Biochemist: The target is the YokE-like PH domain-containing protein from Jeotgalicoccus.

Target sequence: MDNILNLINSKYWVIVTSTDNEIVFATERHEYTIYKRPIFGFRFTVSSLIHIERHDIIFKDEEELISFIKTNKASWEEKVISPIA

Starting minibinder sequence: SREEAEDIGLSPDEKREKRKRQLRILTGRAIRLLGKLNRRLAQLMADGNASQDKIRRSIQKITKLTIQLMADMAELAALN

The predicted pose of the binder on its target:
């Protein structure tokens, strides 16, 4: 999980949980959860704190999850209304 | 908004009950996240090496989420 943790660091949110199997980070509007599944792969969950939206995505391995994060991180940062300064 | 589009065909009473259910879900999520944030803050404060910037950002997040939770609880109470 260290590679994933290093990738998600940002001035726009705080890391809420960081264990061997789980990373949680949160913005003003969303909670993001990365969970390492028991046998293989990862679950990525986005829960809105403003709307009832919740999305789960399953990734088969770390490489797929890292690619997803790299593609989407800037979009998540742009959605922060009040960045944590 | 997507929520407004989903309200097509609902009566005022149905919209009110739908909003109440949504607020119960949102307040539940906020309460659980605040629990995680408070535990993390306690860990950061107990760690003599924790960054003051991380502590400050955690407090700011807790404050903003608490304000949002209070607003949602007030709206829920007004709908009851």
């Amino acid at each position: 999980m260290d590679n994933i943790l290093n990738l998600i660091n940002s001035k726009y949110w705080v890391i809420v949980t960081s264990t061997d199997n789980e990373i949680v980070f949160a913005t003003e509007r969303h909670e993001y959860t990365i969970y390492k599944r028991p046998i293989f792969g990862f679950r990525f969950t986005v829960s809105s704190l403003i709307h009832i939206e919740r999305h789960d995505i399953i990734f088969k391995d770390e490489e797929e999850l890292i690619s997803f994060i790299k593609t989407n991180k800037a979009s998540w940062e742009e959605k922060v209304i009040s960045p944590i300064a | 908004s997507r929520e407004e589009a989903e309200d097509i065909g609902l009566s005022p009473d149905e919209k009110r009950e739908k909003r109440k259910r949504q607020l119960r879900i949102l307040t539940g999520r906020a309460i659980r996240l605040l629990g995680k944030l408070n535990r993390r803050l306690a860990q950061l404060m107990a760690d003599g090496n924790a960054s003051q910037d991380k502590i400050r950002r955690s407090i700011q997040k807790i404050t903003k989420l608490t304000i949002q939770l209070m607003a949602d609880m007030a709206e829920l109470a007004a709908l009851n």

Structural biologist: All the structures and effects we discuss are computed predictions, plausible but untested by experiment.

Biochemist: What happens when the binder takes Q22->N and A30->I together?

Structural biologist: The pair is predicted to stabilize the complex and becomes the baseline. Both sit in helix 2. The shorter N22 rests against target I52, as glutamine does, while I30 just reaches target L49, where alanine has no lasting contact. Binder Q68 also gains a hydrogen bond to the L49 backbone. Extra hydrophobic bulk near that leucine may help, but neither mutation can be credited alone.

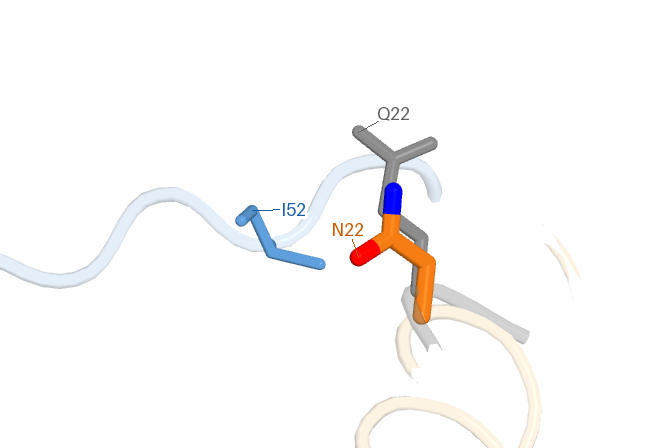
Binder Q22->N beside target I52, with the old side chain in gray, the new one in orange and the target in blue. Dashes in these pictures mark polar contacts in a single prediction; the description keeps to bonds found in a majority of the models.

Biochemist: What about K36->D in helix 2 with K61->A in helix 3?

Structural biologist: Predicted affinity holds steady, so the baseline stays. D36 still touches target V16 but loses lysine's salt bridge to target E31. A61 trades a hydrogen bond to the target's T27 backbone for contact with its V14 and I84. Elsewhere, binder L33, L37 and R57 gain packing, while binder R29 loses its contacts with target S47 and the H51 and I52 backbone. These gains and losses may cancel.

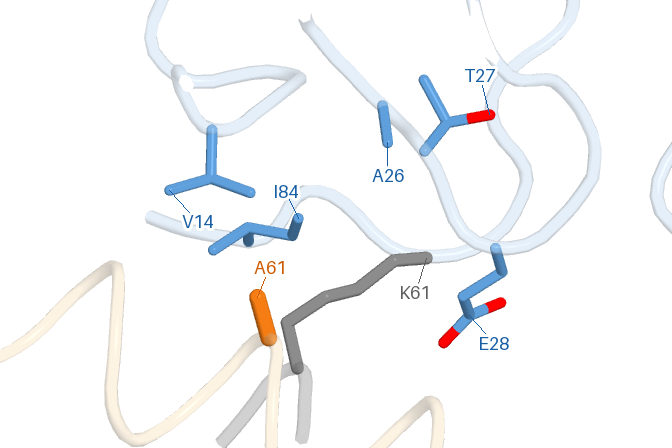
Binder K61->A with target V14, A26, T27, E28 and I84.

Biochemist: And trimming the binder with I30->V?

Structural biologist: That is predicted to be harmless, and I30 stays. Both side chains only graze target L49, and binder E3 picks up a hydrogen bond to target H51. Either branched hydrophobic residue seems adequate for so light a contact.

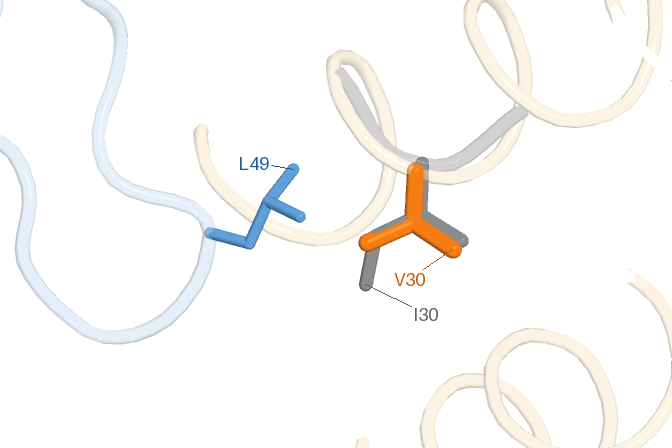
Binder I30->V next to target L49.

Biochemist: How does the mutant with N22->D and R57->Q fare?

Structural biologist: Predicted affinity is about the same, and neither mutation is kept. Aspartate, similar in shape to asparagine, preserves the contact with target I52. In helix 3, R57 lies against target K11, whereas Q57 only brushes target V14. The binder apparently tolerates this shift toward negative charge.

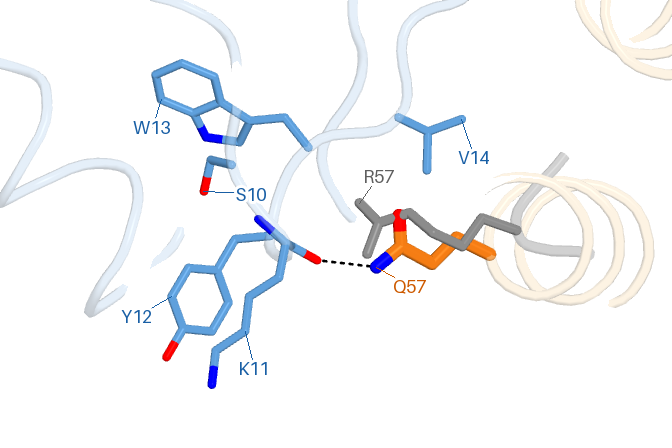
Binder R57->Q with the target stretch from S10 to V14.

Biochemist: What does S58->V do in helix 3?

Structural biologist: It is predicted to be helpful and joins the baseline. Serine and valine both make only glancing contact with V14 on a target strand, so the contacts don't explain the gain. A nonpolar side chain may simply be a better neighbor for that valine.

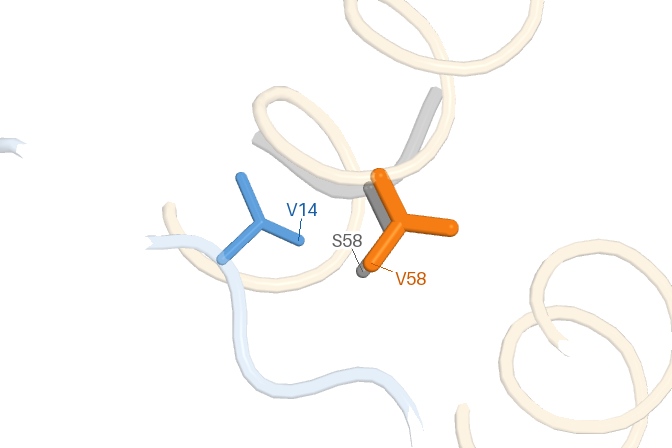
Binder S58->V near target V14.

Biochemist: What about K36->V in the binder?

Structural biologist: It is predicted to destabilize the complex severely, so K36 stays. Lysine lies against target V16 and pairs its charge with target E31, but the valine mutant cannot be placed reliably on the target. The lost salt bridge is unlikely to be the whole reason, since aspartate is tolerated here alongside K61->A. Perhaps the site prefers a polar side chain or dislikes branching close to the backbone.

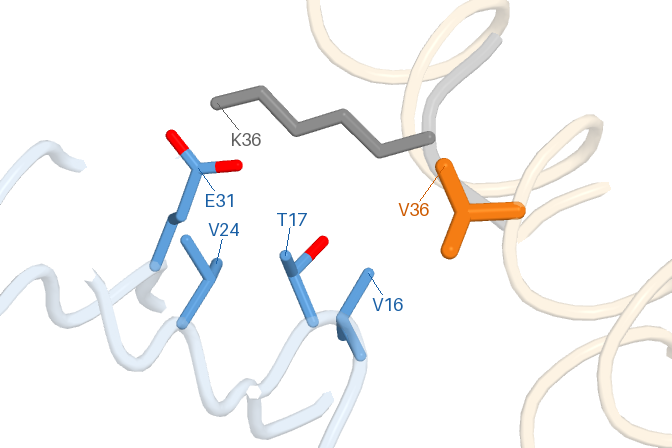
Binder K36->V with target V16, T17, V24 and E31.

Biochemist: And K61->L, in helix 3?

Structural biologist: Predicted affinity rises, and L61 enters the baseline. Lysine hydrogen-bonds to the target's T27 backbone, whereas leucine nestles among target V14, A26, T27 and E28. Binder L26 and L33 gain contact with target L49 and A26 respectively, and binder R40 bonds to the target's I15 backbone, although binder Q68 loses its bond to L49. Leucine probably covers this partly nonpolar strand surface well, without burying a charge.

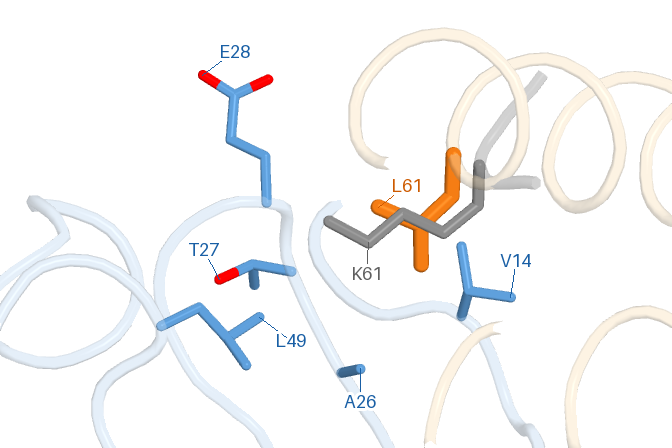
Binder K61->L among target V14, A26, T27, E28 and L49.

Biochemist: One turn along that helix, what does L65->R do?

Structural biologist: It is predicted to be very harmful and is dropped. Arginine keeps leucine's contact with target E28 and even adds a hydrogen bond to its backbone. However, binder L26 loses contact with target L49, and binder L61 with target T27. Accommodating the long, charged side chain may cost more in packing than the new bond repays.

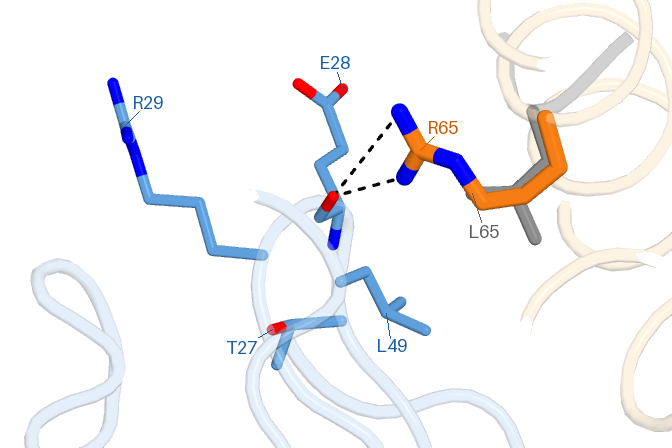
Binder L65->R with the target's T27, E28, R29 and L49.

Biochemist: How about L26->Y with R40->V, both in helix 2?

Structural biologist: Predicted affinity falls sharply, so the baseline stands. L26 sits against target loop residues L49, I50 and H51; tyrosine leaves L49, lies along I50 to I52 and bonds to the I52 backbone. Binder R29 stops packing against I52. V40 retains contact with target V16 but lacks arginine's bond to the target's I15 backbone. Crowding at the loop, the missing bond, or both could be responsible.

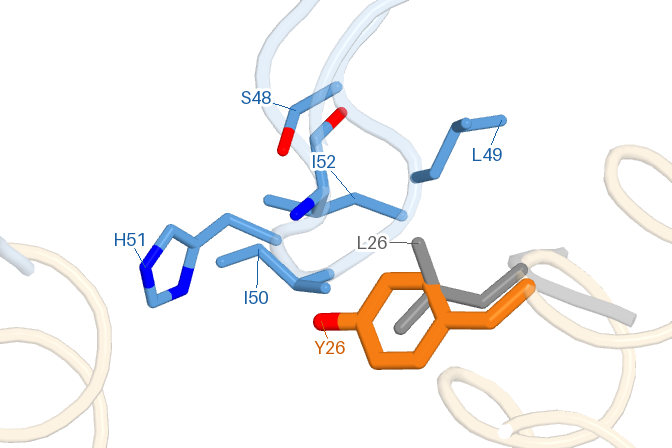
Binder L26->Y along target S48, L49, I50, H51 and I52.

Biochemist: What comes of R57->I in the binder?

Structural biologist: It is predicted to be harmless, but is not adopted. Arginine bonds to the backbone of target S10 and leans on K11 in the same loop, while isoleucine packs against target V14 instead. This looks like an even exchange of polar contact for hydrophobic contact.

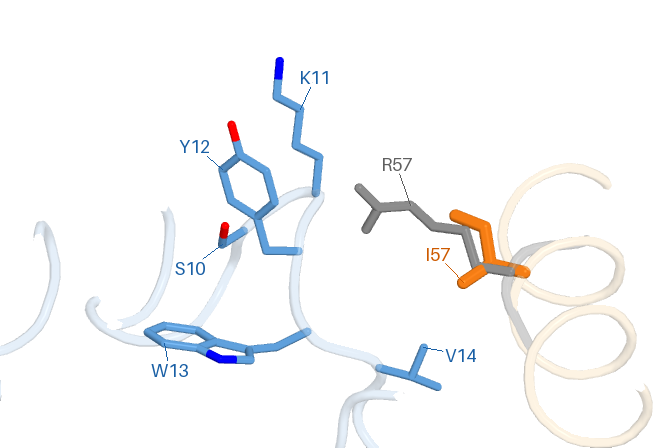
Binder R57->I with target S10, K11, Y12, W13 and V14.

Biochemist: And I25->M, in helix 2?

Structural biologist: Predicted affinity hardly moves, and I25 remains. Isoleucine only skims target I52, and the longer, flexible methionine meets it more fully. Closer contact here does not seem to be worth much.

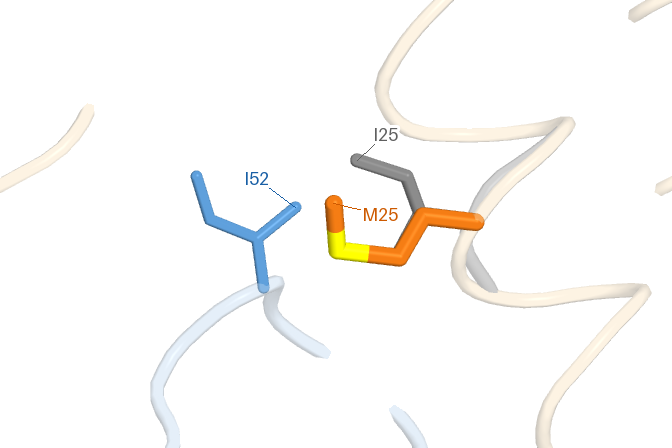
Binder I25->M beside target I52.

Biochemist: What happens with R29->F and L33->K on that helix?

Structural biologist: Together they are predicted to destabilize the complex greatly, and neither is kept. In the baseline, binder R29 hydrogen-bonds to the target backbone at S48, H51, I52 and E53, while L33 fits among target V16, A26, E31 and L49. No trustworthy bound arrangement emerges for the mutant. Phenylalanine's side chain cannot donate those bonds, and lysine brings charge to a largely nonpolar patch, so either could account for the loss.

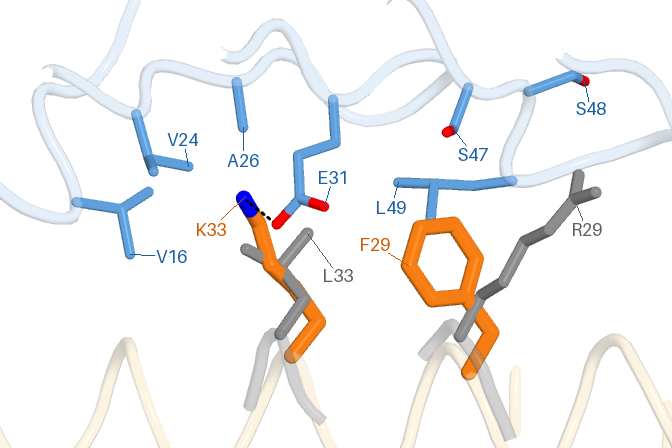
Binder R29->F and L33->K with target V16, V24, A26, E31, S47, S48 and L49.

Biochemist: What about A46->G in helix 2 with T66->I in helix 3?

Structural biologist: The combination is predicted to be harmless, and the baseline is unchanged. Neither position has a persistent contact with the target before or after. Binder L65 loses touch with target E28, at no evident cost.

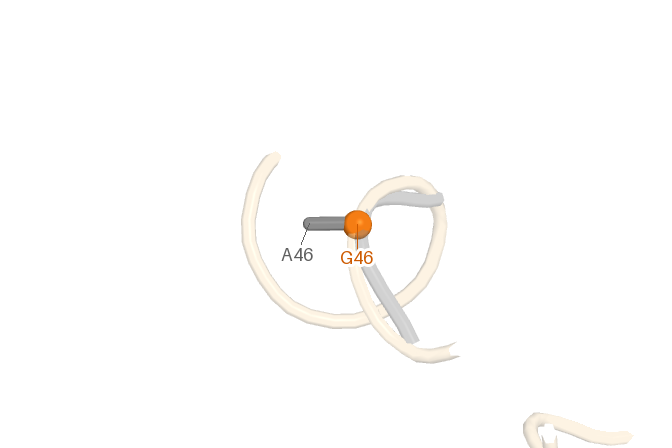
Binder A46->G, with no target residue near enough to draw.

Biochemist: In helix 1, what does E3->Q do?

Structural biologist: Predicted affinity stays level, so E3 is retained. Glutamate rests against target H51 and hydrogen-bonds to the target's I52 backbone; glutamine bonds to H51 instead. The negative charge appears dispensable when another polar group can meet this loop.

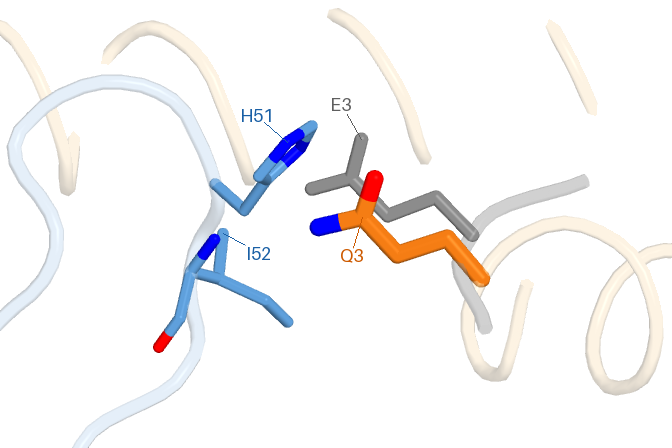
Binder E3->Q near target H51 and I52.

Biochemist: And binder T66->I by itself?

Structural biologist: It is predicted to leave stability much as it is, and is not carried forward. Neither residue engages the target. The contact between binder L65 and target E28 disappears again, which suggests that T66->I causes that shift and that the contact is not essential.

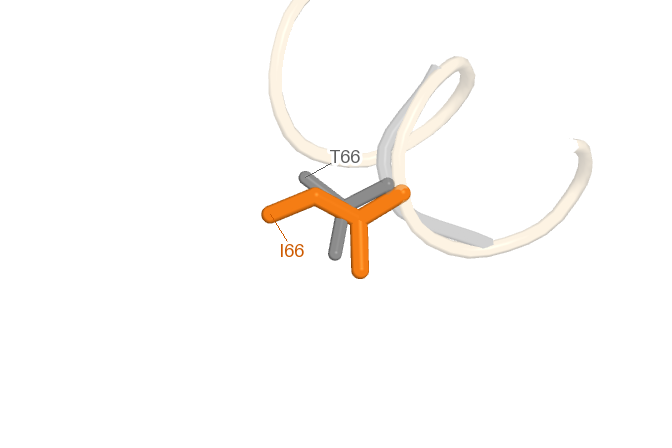
Binder T66->I, with no target residue within drawing range.

Biochemist: How does the binder respond to L33->N with K36->R?

Structural biologist: This mutant is predicted to be strongly harmful and is set aside. N33 hydrogen-bonds to target E31 but gives up leucine's contacts with target V16, A26 and L49. R36 preserves lysine's packing and salt bridge, and binder R32 adds a salt bridge to E31. Meanwhile, binder R29 loses its packing against target I52 and its bonds to the H51 and E53 backbone. Losing leucine's hydrophobic contacts is the likelier cause, though the mutations are not separated.

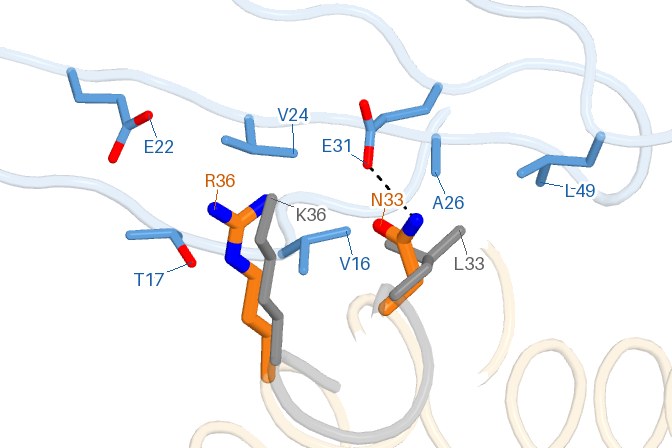
Binder L33->N and K36->R with target V16, T17, E22, V24, A26, E31 and L49.

Biochemist: What about R2->T, in helix 1?

Structural biologist: Predicted affinity is essentially unchanged, and R2 stays. In the baseline, arginine only just reaches target E53, and threonine makes no sustained contact, so there is probably little to lose.

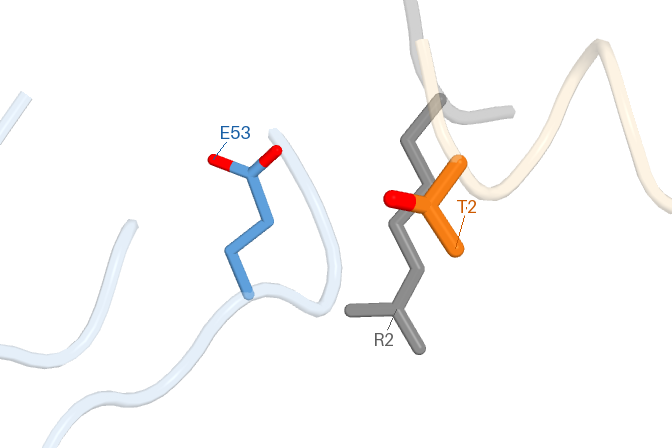
Binder R2->T with target E53.

Biochemist: And D7->N in the same helix?

Structural biologist: It is predicted to be harmless, and the baseline keeps D7. Neither side chain holds a contact with the target, which may be why removing the charge matters so little.

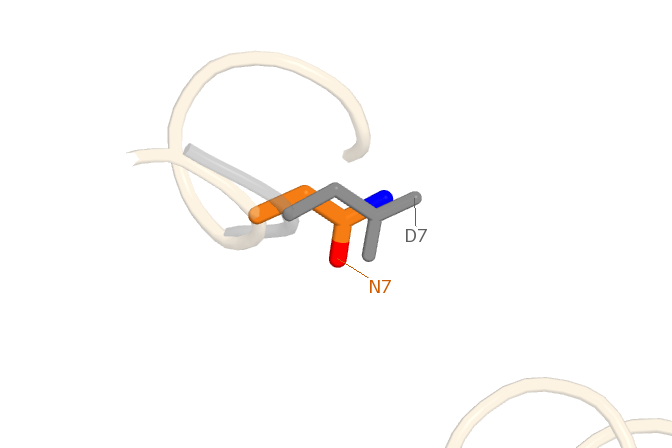
Binder D7->N, with no target residue close enough to show.

Biochemist: Which design comes out best overall?

Structural biologist: The one carrying Q22->N, A30->I, S58->V and K61->L. Its predicted affinity is far above that of the starting binder, and its interface is modelled with confidence.

Its sequence: SREEAEDIGLSPDEKREKRKRNLRILTGRIIRLLGKLNRRLAQLMADGNASQDKIRRVIQLITKLTIQLMADMAELAALN

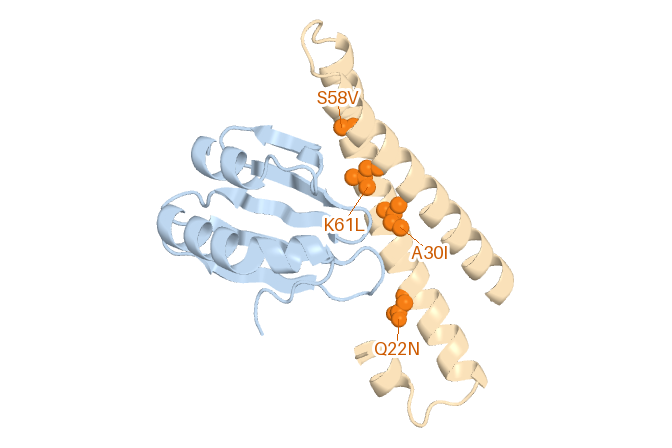
The whole final complex, with the target in pale blue, the binder in pale orange and the side chains that differ from the start as orange spheres.

Biochemist: So what does this target want from a binder?

Structural biologist: The predictions favor hydrophobic side chains on helices 2 and 3, covering the target's strands and the adjoining loop. Binder L33, L37 and L61 lie over the surface around target V14, V16, A26 and T27, while binder L26 meets target L49 to H51. Isoleucine or valine serves at binder position 30, and valine is preferred to serine at 58.

Long, positively charged side chains complement that packing. Binder R29 bonds to the target backbone at S48 and from H51 to E53, and binder R40 to the backbone of target I15. Binder K36 and K64 pair with target E31 and E28 respectively, though no mutant probes K64. Binder positions 2, 3, 7, 22, 25, 46, 57 and 66 tolerate the substitutions considered.

The predictions argue against valine at binder position 36 and arginine at 65. They also disfavor the pairs L26->Y with R40->V, R29->F with L33->K, and L33->N with K36->R. Above all, they favor preserving the leucine packing and the backbone bonds made by binder R29 and R40, since new polar contacts do not rescue the mutants that give up that packing.